Minibinder against a Streptomyces STAS domain protein: substitutions and predicted effects

The starting design is an 89-residue minibinder. It lies against a largely helical face of its target, a STAS domain-containing protein from Streptomyces. The binder's second helix covers the middle of the site, while a loop and strand on either side of that helix reach the edges. Every structure here is modelled, and every effect on binding is a prediction read from those models, not a measurement.

Target sequence: MTTSTSPGQQLPLAISADDERVIVTFHGVLYSSMALALEEQLQDPRLSGSREWLFDMGAVERIDLVCAYALLRVAGAAAAPSVRVTHANRRVERTLHHAGLHAVATFDA

Starting design: MIVRAKIIDPNGKVYFSESDEKHLGISAKSLMKLPADERAILIYGLTTKAIADLQIAGKMPRKAKILSGTAKADKDNNLDITAKIKLEN

A model of the two together, with the target as the first chain:
């Protein structure tokens, strides 16, 4: 057995891609318990095949710090994509900043 | 709190990371007193962060999975993590 990915696990995100970029749209609350599954879902080949990643946080109320660490690790492991975070509310942006995501991502208000 | 992480791969190679995680608002001794499930989630998260820092700095391979980890509070109320990883293909 390889990864322990649960087929029915519900994560509050959707991935869409075109020729130029991939958009990961998050919603609701990203709980610490989701962090492993989040890392695994974001190994989706649409992300590695794109030079621009957009994390749309407009529908996110809160992100637990462990999930923010997971995003840092996913973005930091990629071969230097352009990573942008859009529409994060003040609480979400502060958590992502505390996690260090600003080292690999640009934040658009 | 300062977090010092010692990451060990299957070949016995050791990687070190240190960071100031002051935003957590918790000391290492208080962290070690948390219920076991909450403590384990935090240790996993801090280990994940340490690995990300090493990968971003180019000091560690890009793909790694955490196999296990332990933590201890030191006398200065900082956290020492020891974790084992496997390298993913």

In the starting model, helix 2 of the binder runs along the target's Tyr69, Leu72 and Arg73. Leu46, Thr48 and Lys49 of the binder pack against Tyr69, and Thr48 also touches Arg73. Further along the helix, Ile51 meets Arg73, Ala52 sits on Leu72 and Arg73, and Ile56 reaches Leu72, Gly76 and Val104. At one edge, the binder's Glu21 and His23 hydrogen-bond to Tyr69, and His23 and Leu24 rest on Leu65, with His23 also against His98. At the other edge, Arg62 packs on Ala77, and the backbone of Ala64 hydrogen-bonds to Arg73. Each mutant below is compared with the template, meaning the best design so far.

1. The first mutant carries K49V, in helix 2 of the binder. If K49V is engineered into this binder, the target is predicted to find it a much looser partner, so the template stays as it is. In the template, Lys49 lays its long side chain against the target's Tyr69. With valine there, the model does not settle on a clear pose, so no replacement contact can be read. A likely reason is that valine is shorter and has no charge, and so cannot stand in for lysine beside the tyrosine ring.

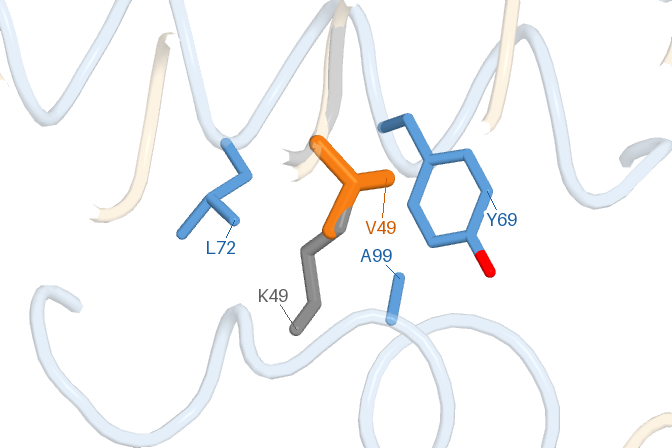
K49V laid onto the earlier design's pose, with the old side chain in gray, the new one in orange and the target's Tyr69, Leu72 and Ala99 in blue. Dashes in these pictures mark polar contacts in a single prediction; the text goes by what most predictions agree on, which may be fewer bonds.

2. The next mutant carries H23N, in the loop that follows strand 2 of the binder. Once H23N is made, the binder is expected to grip the target about as tightly as the template does, and the template is kept. His23 packs on the target's Leu65 and His98 and hydrogen-bonds to Tyr69. Asn23 keeps only the contact with His98. Elsewhere, the binder's Leu46 lets go of Tyr69 while its Ile41 picks up Ser33. The histidine's extra contacts therefore seem to add little, perhaps because this position lies at the edge of the site.

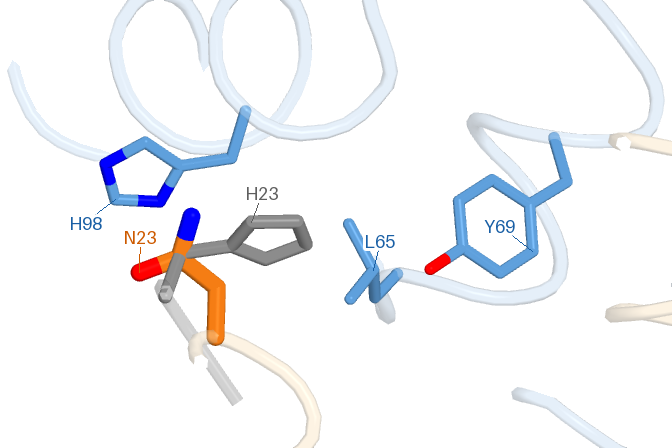
H23N, shown with the target's Leu65, Tyr69 and His98.

3. This mutant carries T48Y, in the middle of helix 2 of the binder. The T48Y variant should, by prediction, bind the target less tightly than the template, which remains in place. Thr48 is a small residue that packs on the target's Tyr69 and Arg73. Once tyrosine replaces it, the modelled complex has no well-defined arrangement. The probable problem is size, since a large aromatic ring has to fit where a small side chain sat close against the target.

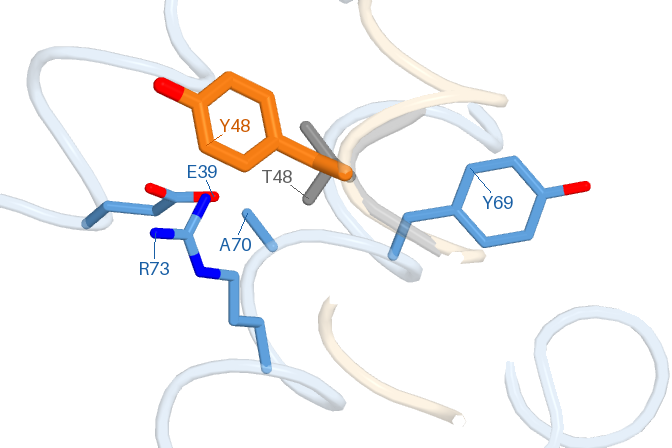
T48Y laid onto the earlier design's pose, with the target's Glu39, Tyr69, Ala70 and Arg73.

4. Here the substitution is Y44V, nearer the start of helix 2 in the binder. If Y44V is engineered into this binder, the target is predicted to find it a looser partner, and the template does not change. Tyr44 makes only light contact with the target's Ala35, Leu36, Glu39 and Val66, yet it spans all four. The valine version gives no dependable pose. Valine lacks both the aromatic ring and the hydroxyl group, so it probably covers less of this patch and offers nothing polar to Glu39.

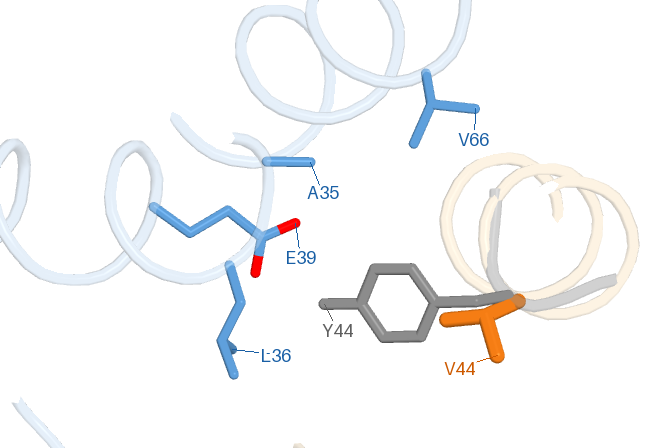
Y44V laid onto the earlier design's pose, with the target's Ala35, Leu36, Glu39 and Val66.

5. The neighbouring position is changed next, with G45Y in helix 2 of the binder. Once G45Y is made, the binder is expected to grip the target far more loosely than the template does, so the substitution is not carried forward. Gly45 has no side chain and only grazes the target's Val66 and Tyr69. With tyrosine there, the docked position can no longer be modelled with confidence. Bulk is the likely cause, because the helix appears to run close to the target here and a large ring would push the two apart.

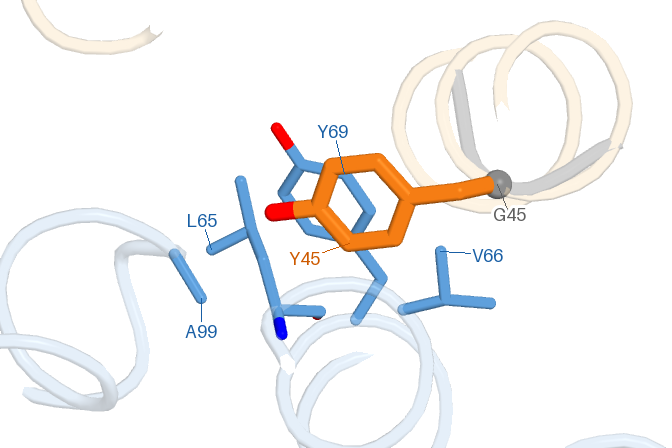
G45Y laid onto the earlier design's pose, with the target's Leu65, Val66, Tyr69 and Ala99.

6. Position 48 in helix 2 comes up again, this time with T48S. The T48S variant should, by prediction, bind the target more tightly than the template, and it becomes the new template. Thr48 packs on the target's Tyr69 and Arg73, whereas Ser48 hydrogen-bonds to Glu39 and Arg73. Two other binder residues gain contacts as well, Tyr44 with Glu39 and Ile66 with Arg73. Serine keeps the hydroxyl group but is smaller than threonine, which may let it sit more easily between these two charged target residues.

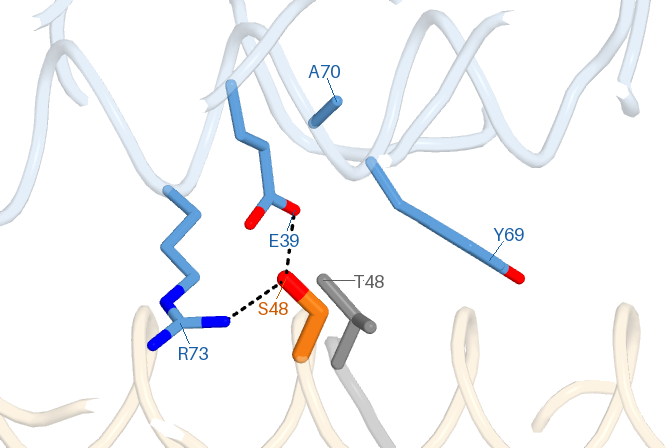
T48S, shown with the target's Glu39, Tyr69, Ala70 and Arg73.

7. The same helix 2 position now receives S48D. If S48D is engineered into this binder, the target is predicted to find it a much looser partner, and the serine stays in the template. Ser48 hydrogen-bonds to the target's Glu39 and Arg73, but the aspartate version yields no reliable pose. Aspartate is still small, so its charge is the likelier fault. It would face the negative charge of Glu39, and any attraction to Arg73 does not seem to make up for that.

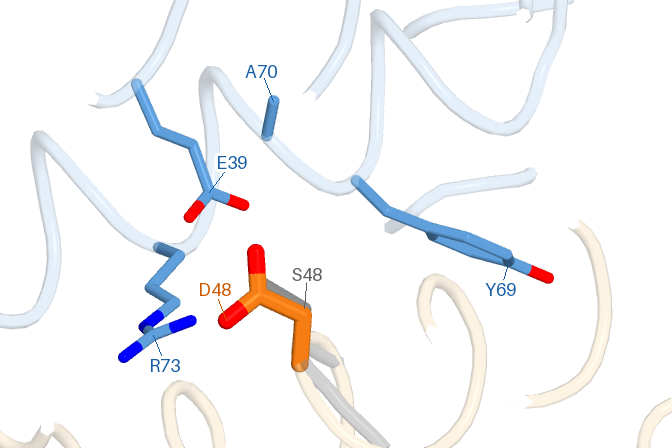
S48D laid onto the earlier design's pose, with the target's Glu39, Tyr69, Ala70 and Arg73.

8. This mutant carries A52L, one turn further along helix 2 of the binder. Once A52L is made, the binder is expected to grip the target much more loosely than the template does, so alanine is retained. Ala52 packs on the target's Leu72 and Arg73. Leucine is also greasy, but the model cannot place the mutant clearly. Since the two side chains differ mainly in size, the likely explanation is that there is no room for the larger one.

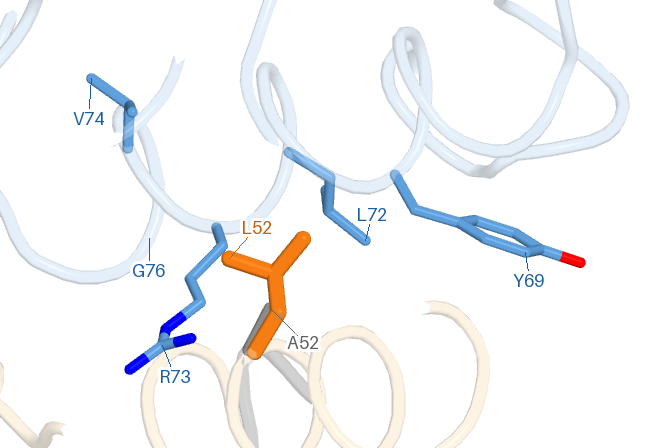
A52L laid onto the earlier design's pose, with the target's Tyr69, Leu72, Arg73, Val74 and Gly76.

9. Three substitutions are made together here: H23N in the loop after strand 2, I51L in helix 2 and K63Y in the loop before strand 3 of the binder. The H23N, I51L, K63Y variant should, by prediction, bind the target more tightly than the template, and all three changes are carried forward. Lys63 has no lasting contact with the target, while Tyr63 packs on Glu39, Gln43, Arg73 and Ala77 and hydrogen-bonds to the first three. Leu51 packs on Arg73, which Ile51 only brushed. Asn23 keeps the contact with His98 but gives up those with Leu65 and Tyr69. Lys49 gains Leu72, while Tyr44 and Ser48 lose their contacts with Glu39 and Ile56 loses Gly76. Tyr63 brings the most new contacts, plausibly because tyrosine can both pack and hydrogen-bond, but this mutant alone cannot divide the credit.

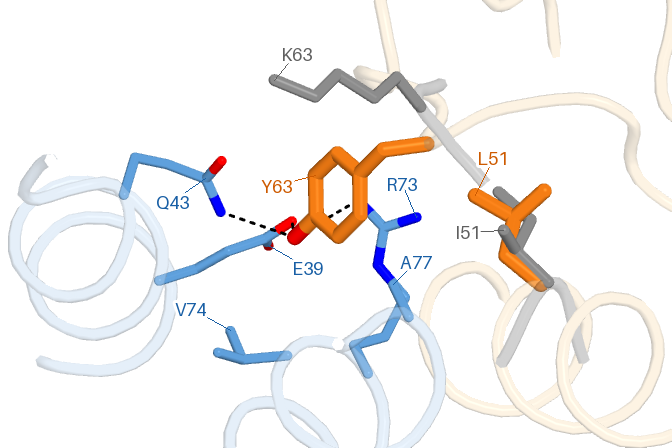
K63Y and I51L, shown with the target's Glu39, Gln43, Arg73, Val74 and Ala77.

10. The loop position is now reversed on its own, with N23H. If N23H is engineered into this binder, the target is predicted to find it an essentially unchanged partner, and the template keeps asparagine. Asn23 packs on the target's His98. His23 restores the packing on Leu65 and the hydrogen bond to Tyr69 while still touching His98. As in the earlier swap at this position, the added contacts bring no clear predicted benefit. H23N is therefore unlikely to account for much of the previous gain.

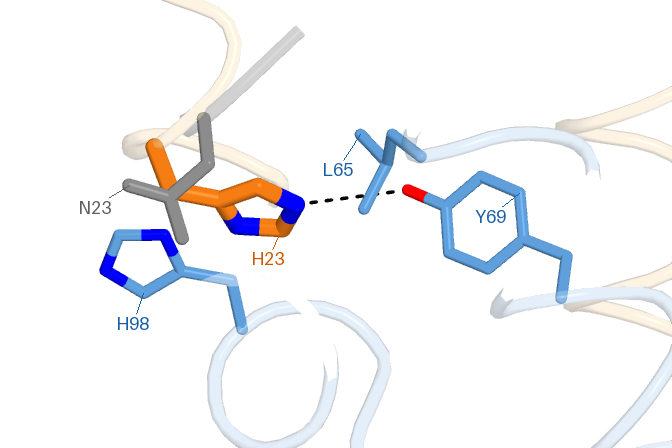
N23H, shown with the target's Leu65, Tyr69 and His98.

11. The helix 2 position that now holds leucine receives L51D. Once L51D is made, the binder is expected to grip the target more loosely than the template does, and leucine stays. Leu51 packs on the target's Arg73. Asp51 still does so and adds a salt bridge to the same arginine. Ser48 also regains its hydrogen bond to Glu39, Ile56 regains Gly76, and Ile66 packs on Arg73. On contacts alone this mutant looks richer, so they do not explain the loss.

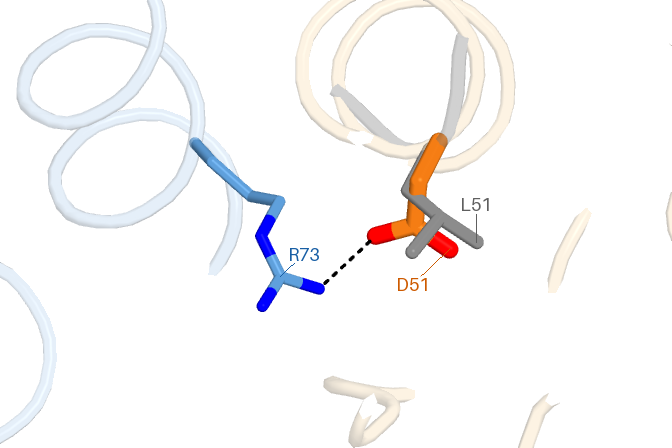
L51D, shown with the target's Arg73.

12. S48D is tried once more in helix 2, now on the updated template. The S48D variant should, by prediction, bind the target far less tightly than the template, which keeps serine. Ser48 now packs on the target's Arg73 and no longer hydrogen-bonds to Glu39. The aspartate mutant again lacks a pose that can be trusted. The changes made since the first attempt do not rescue it, which fits the idea that a negative charge is poorly placed near Glu39.

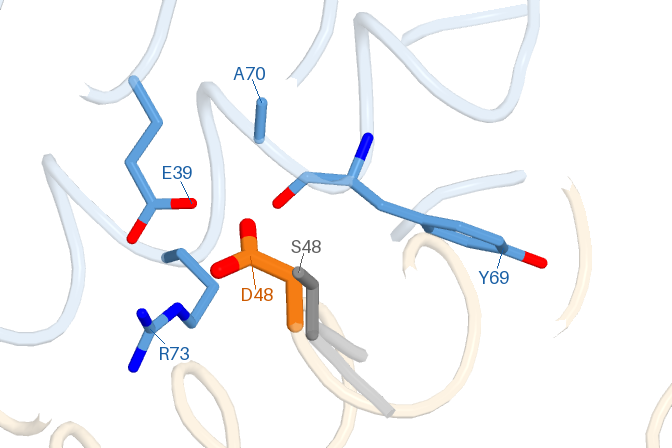
S48D laid onto the earlier design's pose, with the target's Glu39, Tyr69, Ala70 and Arg73.

13. This mutant carries L24K, in the loop after strand 2 of the binder. If L24K is engineered into this binder, the target is predicted to find it a looser partner, and the template keeps leucine. Leu24 only skims the target's Leu65, while Lys24 packs on both Leu65 and Tyr69. Against that, Asn23 loses His98 and Tyr63 loses its hydrogen bond to Arg73. A charged side chain is probably a poorer match than a greasy one beside Leu65, even where it makes more contact.

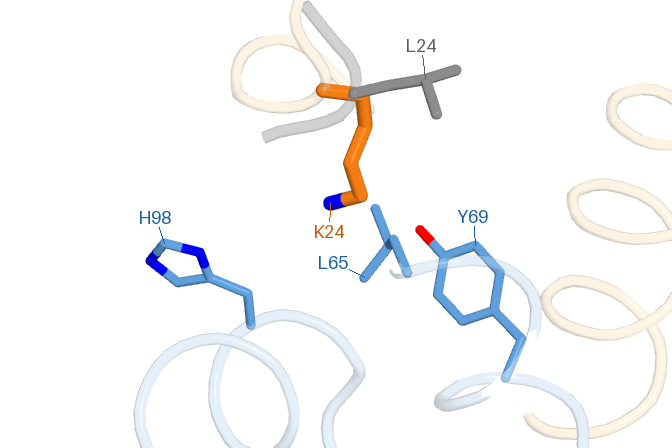
L24K, shown with the target's Leu65, Tyr69 and His98.

14. Position 49 in helix 2 is revisited with K49F. Once K49F is made, the binder is expected to grip the target more loosely than the template does, so lysine remains. Both Lys49 and Phe49 pack on the target's Tyr69 and Leu72, so the listed contacts do not separate them. Phenylalanine, like the valine tried earlier, lacks lysine's positive charge, and that shared loss may be what matters.

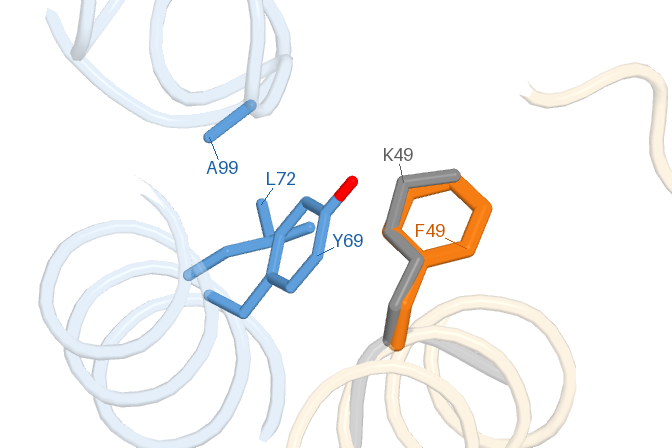
K49F, shown with the target's Tyr69, Leu72 and Ala99.

15. The substitution here is E88L, in the loop at the very end of the binder chain. The E88L variant should, by prediction, bind the target more tightly than the template, and it becomes the new template. Neither Glu88 nor Leu88 holds a steady contact with the target. The one change seen at the interface is that the binder's Glu21 now packs on Tyr69. The contacts leave this improvement largely unexplained.

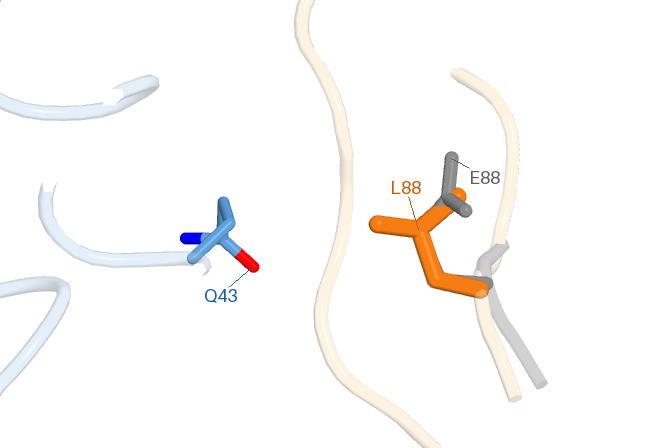
E88L, shown with the target's Gln43.

16. The last mutant carries I56N, towards the end of helix 2 in the binder. If I56N is engineered into this binder, the target is predicted to find it a far looser partner, and isoleucine is kept. Ile56 packs on the target's Val104, whereas Asn56 makes only faint contact with Leu72, Gly76 and Val104. Ser48 gains a hydrogen bond to Arg73 and the side chain of Gln55 gains one to that residue's backbone, but Glu21 loses its packing on Tyr69 and Leu24 its packing on Leu65. A polar side chain is probably a poor match for this greasy spot.

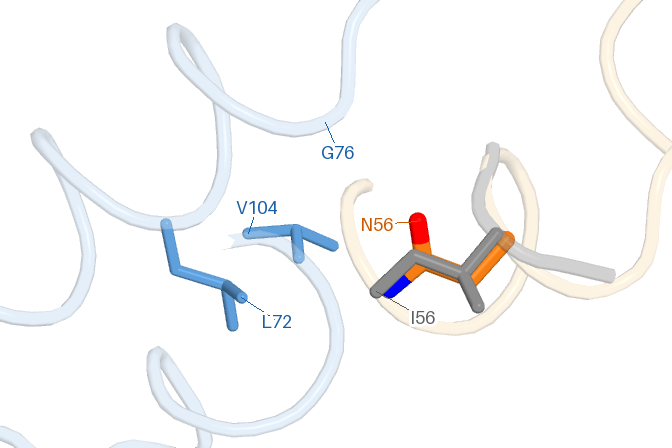
I56N, shown with the target's Leu72, Gly76 and Val104.

The best design overall is therefore the E88L mutant, which differs from the start by H23N, T48S, I51L, K63Y and E88L. It is predicted to bind far more tightly than the starting design.

Final design: MIVRAKIIDPNGKVYFSESDEKNLGISAKSLMKLPADERAILIYGLTSKALADLQIAGKMPRYAKILSGTAKADKDNNLDITAKIKLLN

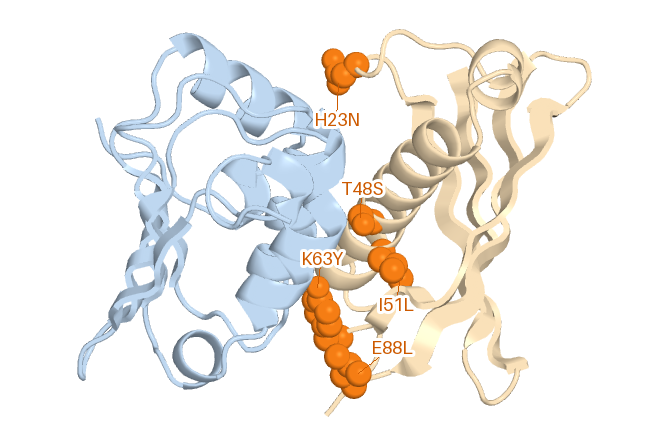
The whole final complex, with the target in pale blue, the binder in pale orange and the side chains that differ from the start as orange spheres.

What this target wants from a binder, as far as the predictions go, is a closely fitted helix across Tyr69, Leu72 and Arg73. Small residues are favored where that helix runs close: glycine at 45, serine at 48 and alanine at 52. Larger side chains lose at all three, and aspartate loses badly at 48, near the target's Glu39. Position 49 favors lysine over both valine and phenylalanine. Position 56 favors greasy isoleucine, next to Val104, over asparagine.

Around this core, Tyr44 is preferred to valine beside Ala35, Leu36 and Glu39, and Leu24 is preferred to lysine beside Leu65. Position 51 favors leucine over aspartate, even though aspartate forms a salt bridge with Arg73. Tyr63 looks valuable for the way it joins Glu39, Gln43, Arg73 and Ala77, but it arrived together with I51L, and the two are never separated. Position 23 tolerates either histidine or asparagine. Leu88 is favored for reasons the contacts do not show. Glu21, the backbone of Ala64, and Lys65, which forms a salt bridge with Glu40 in the final model, also touch the target, but no substitution tests them.

The predictions therefore favor keeping the helix slim at its closest points, placing greasy side chains against greasy target residues, and avoiding negative charge near Glu39. They also caution against counting contacts, since several mutants gain or keep them and are still predicted to bind less well.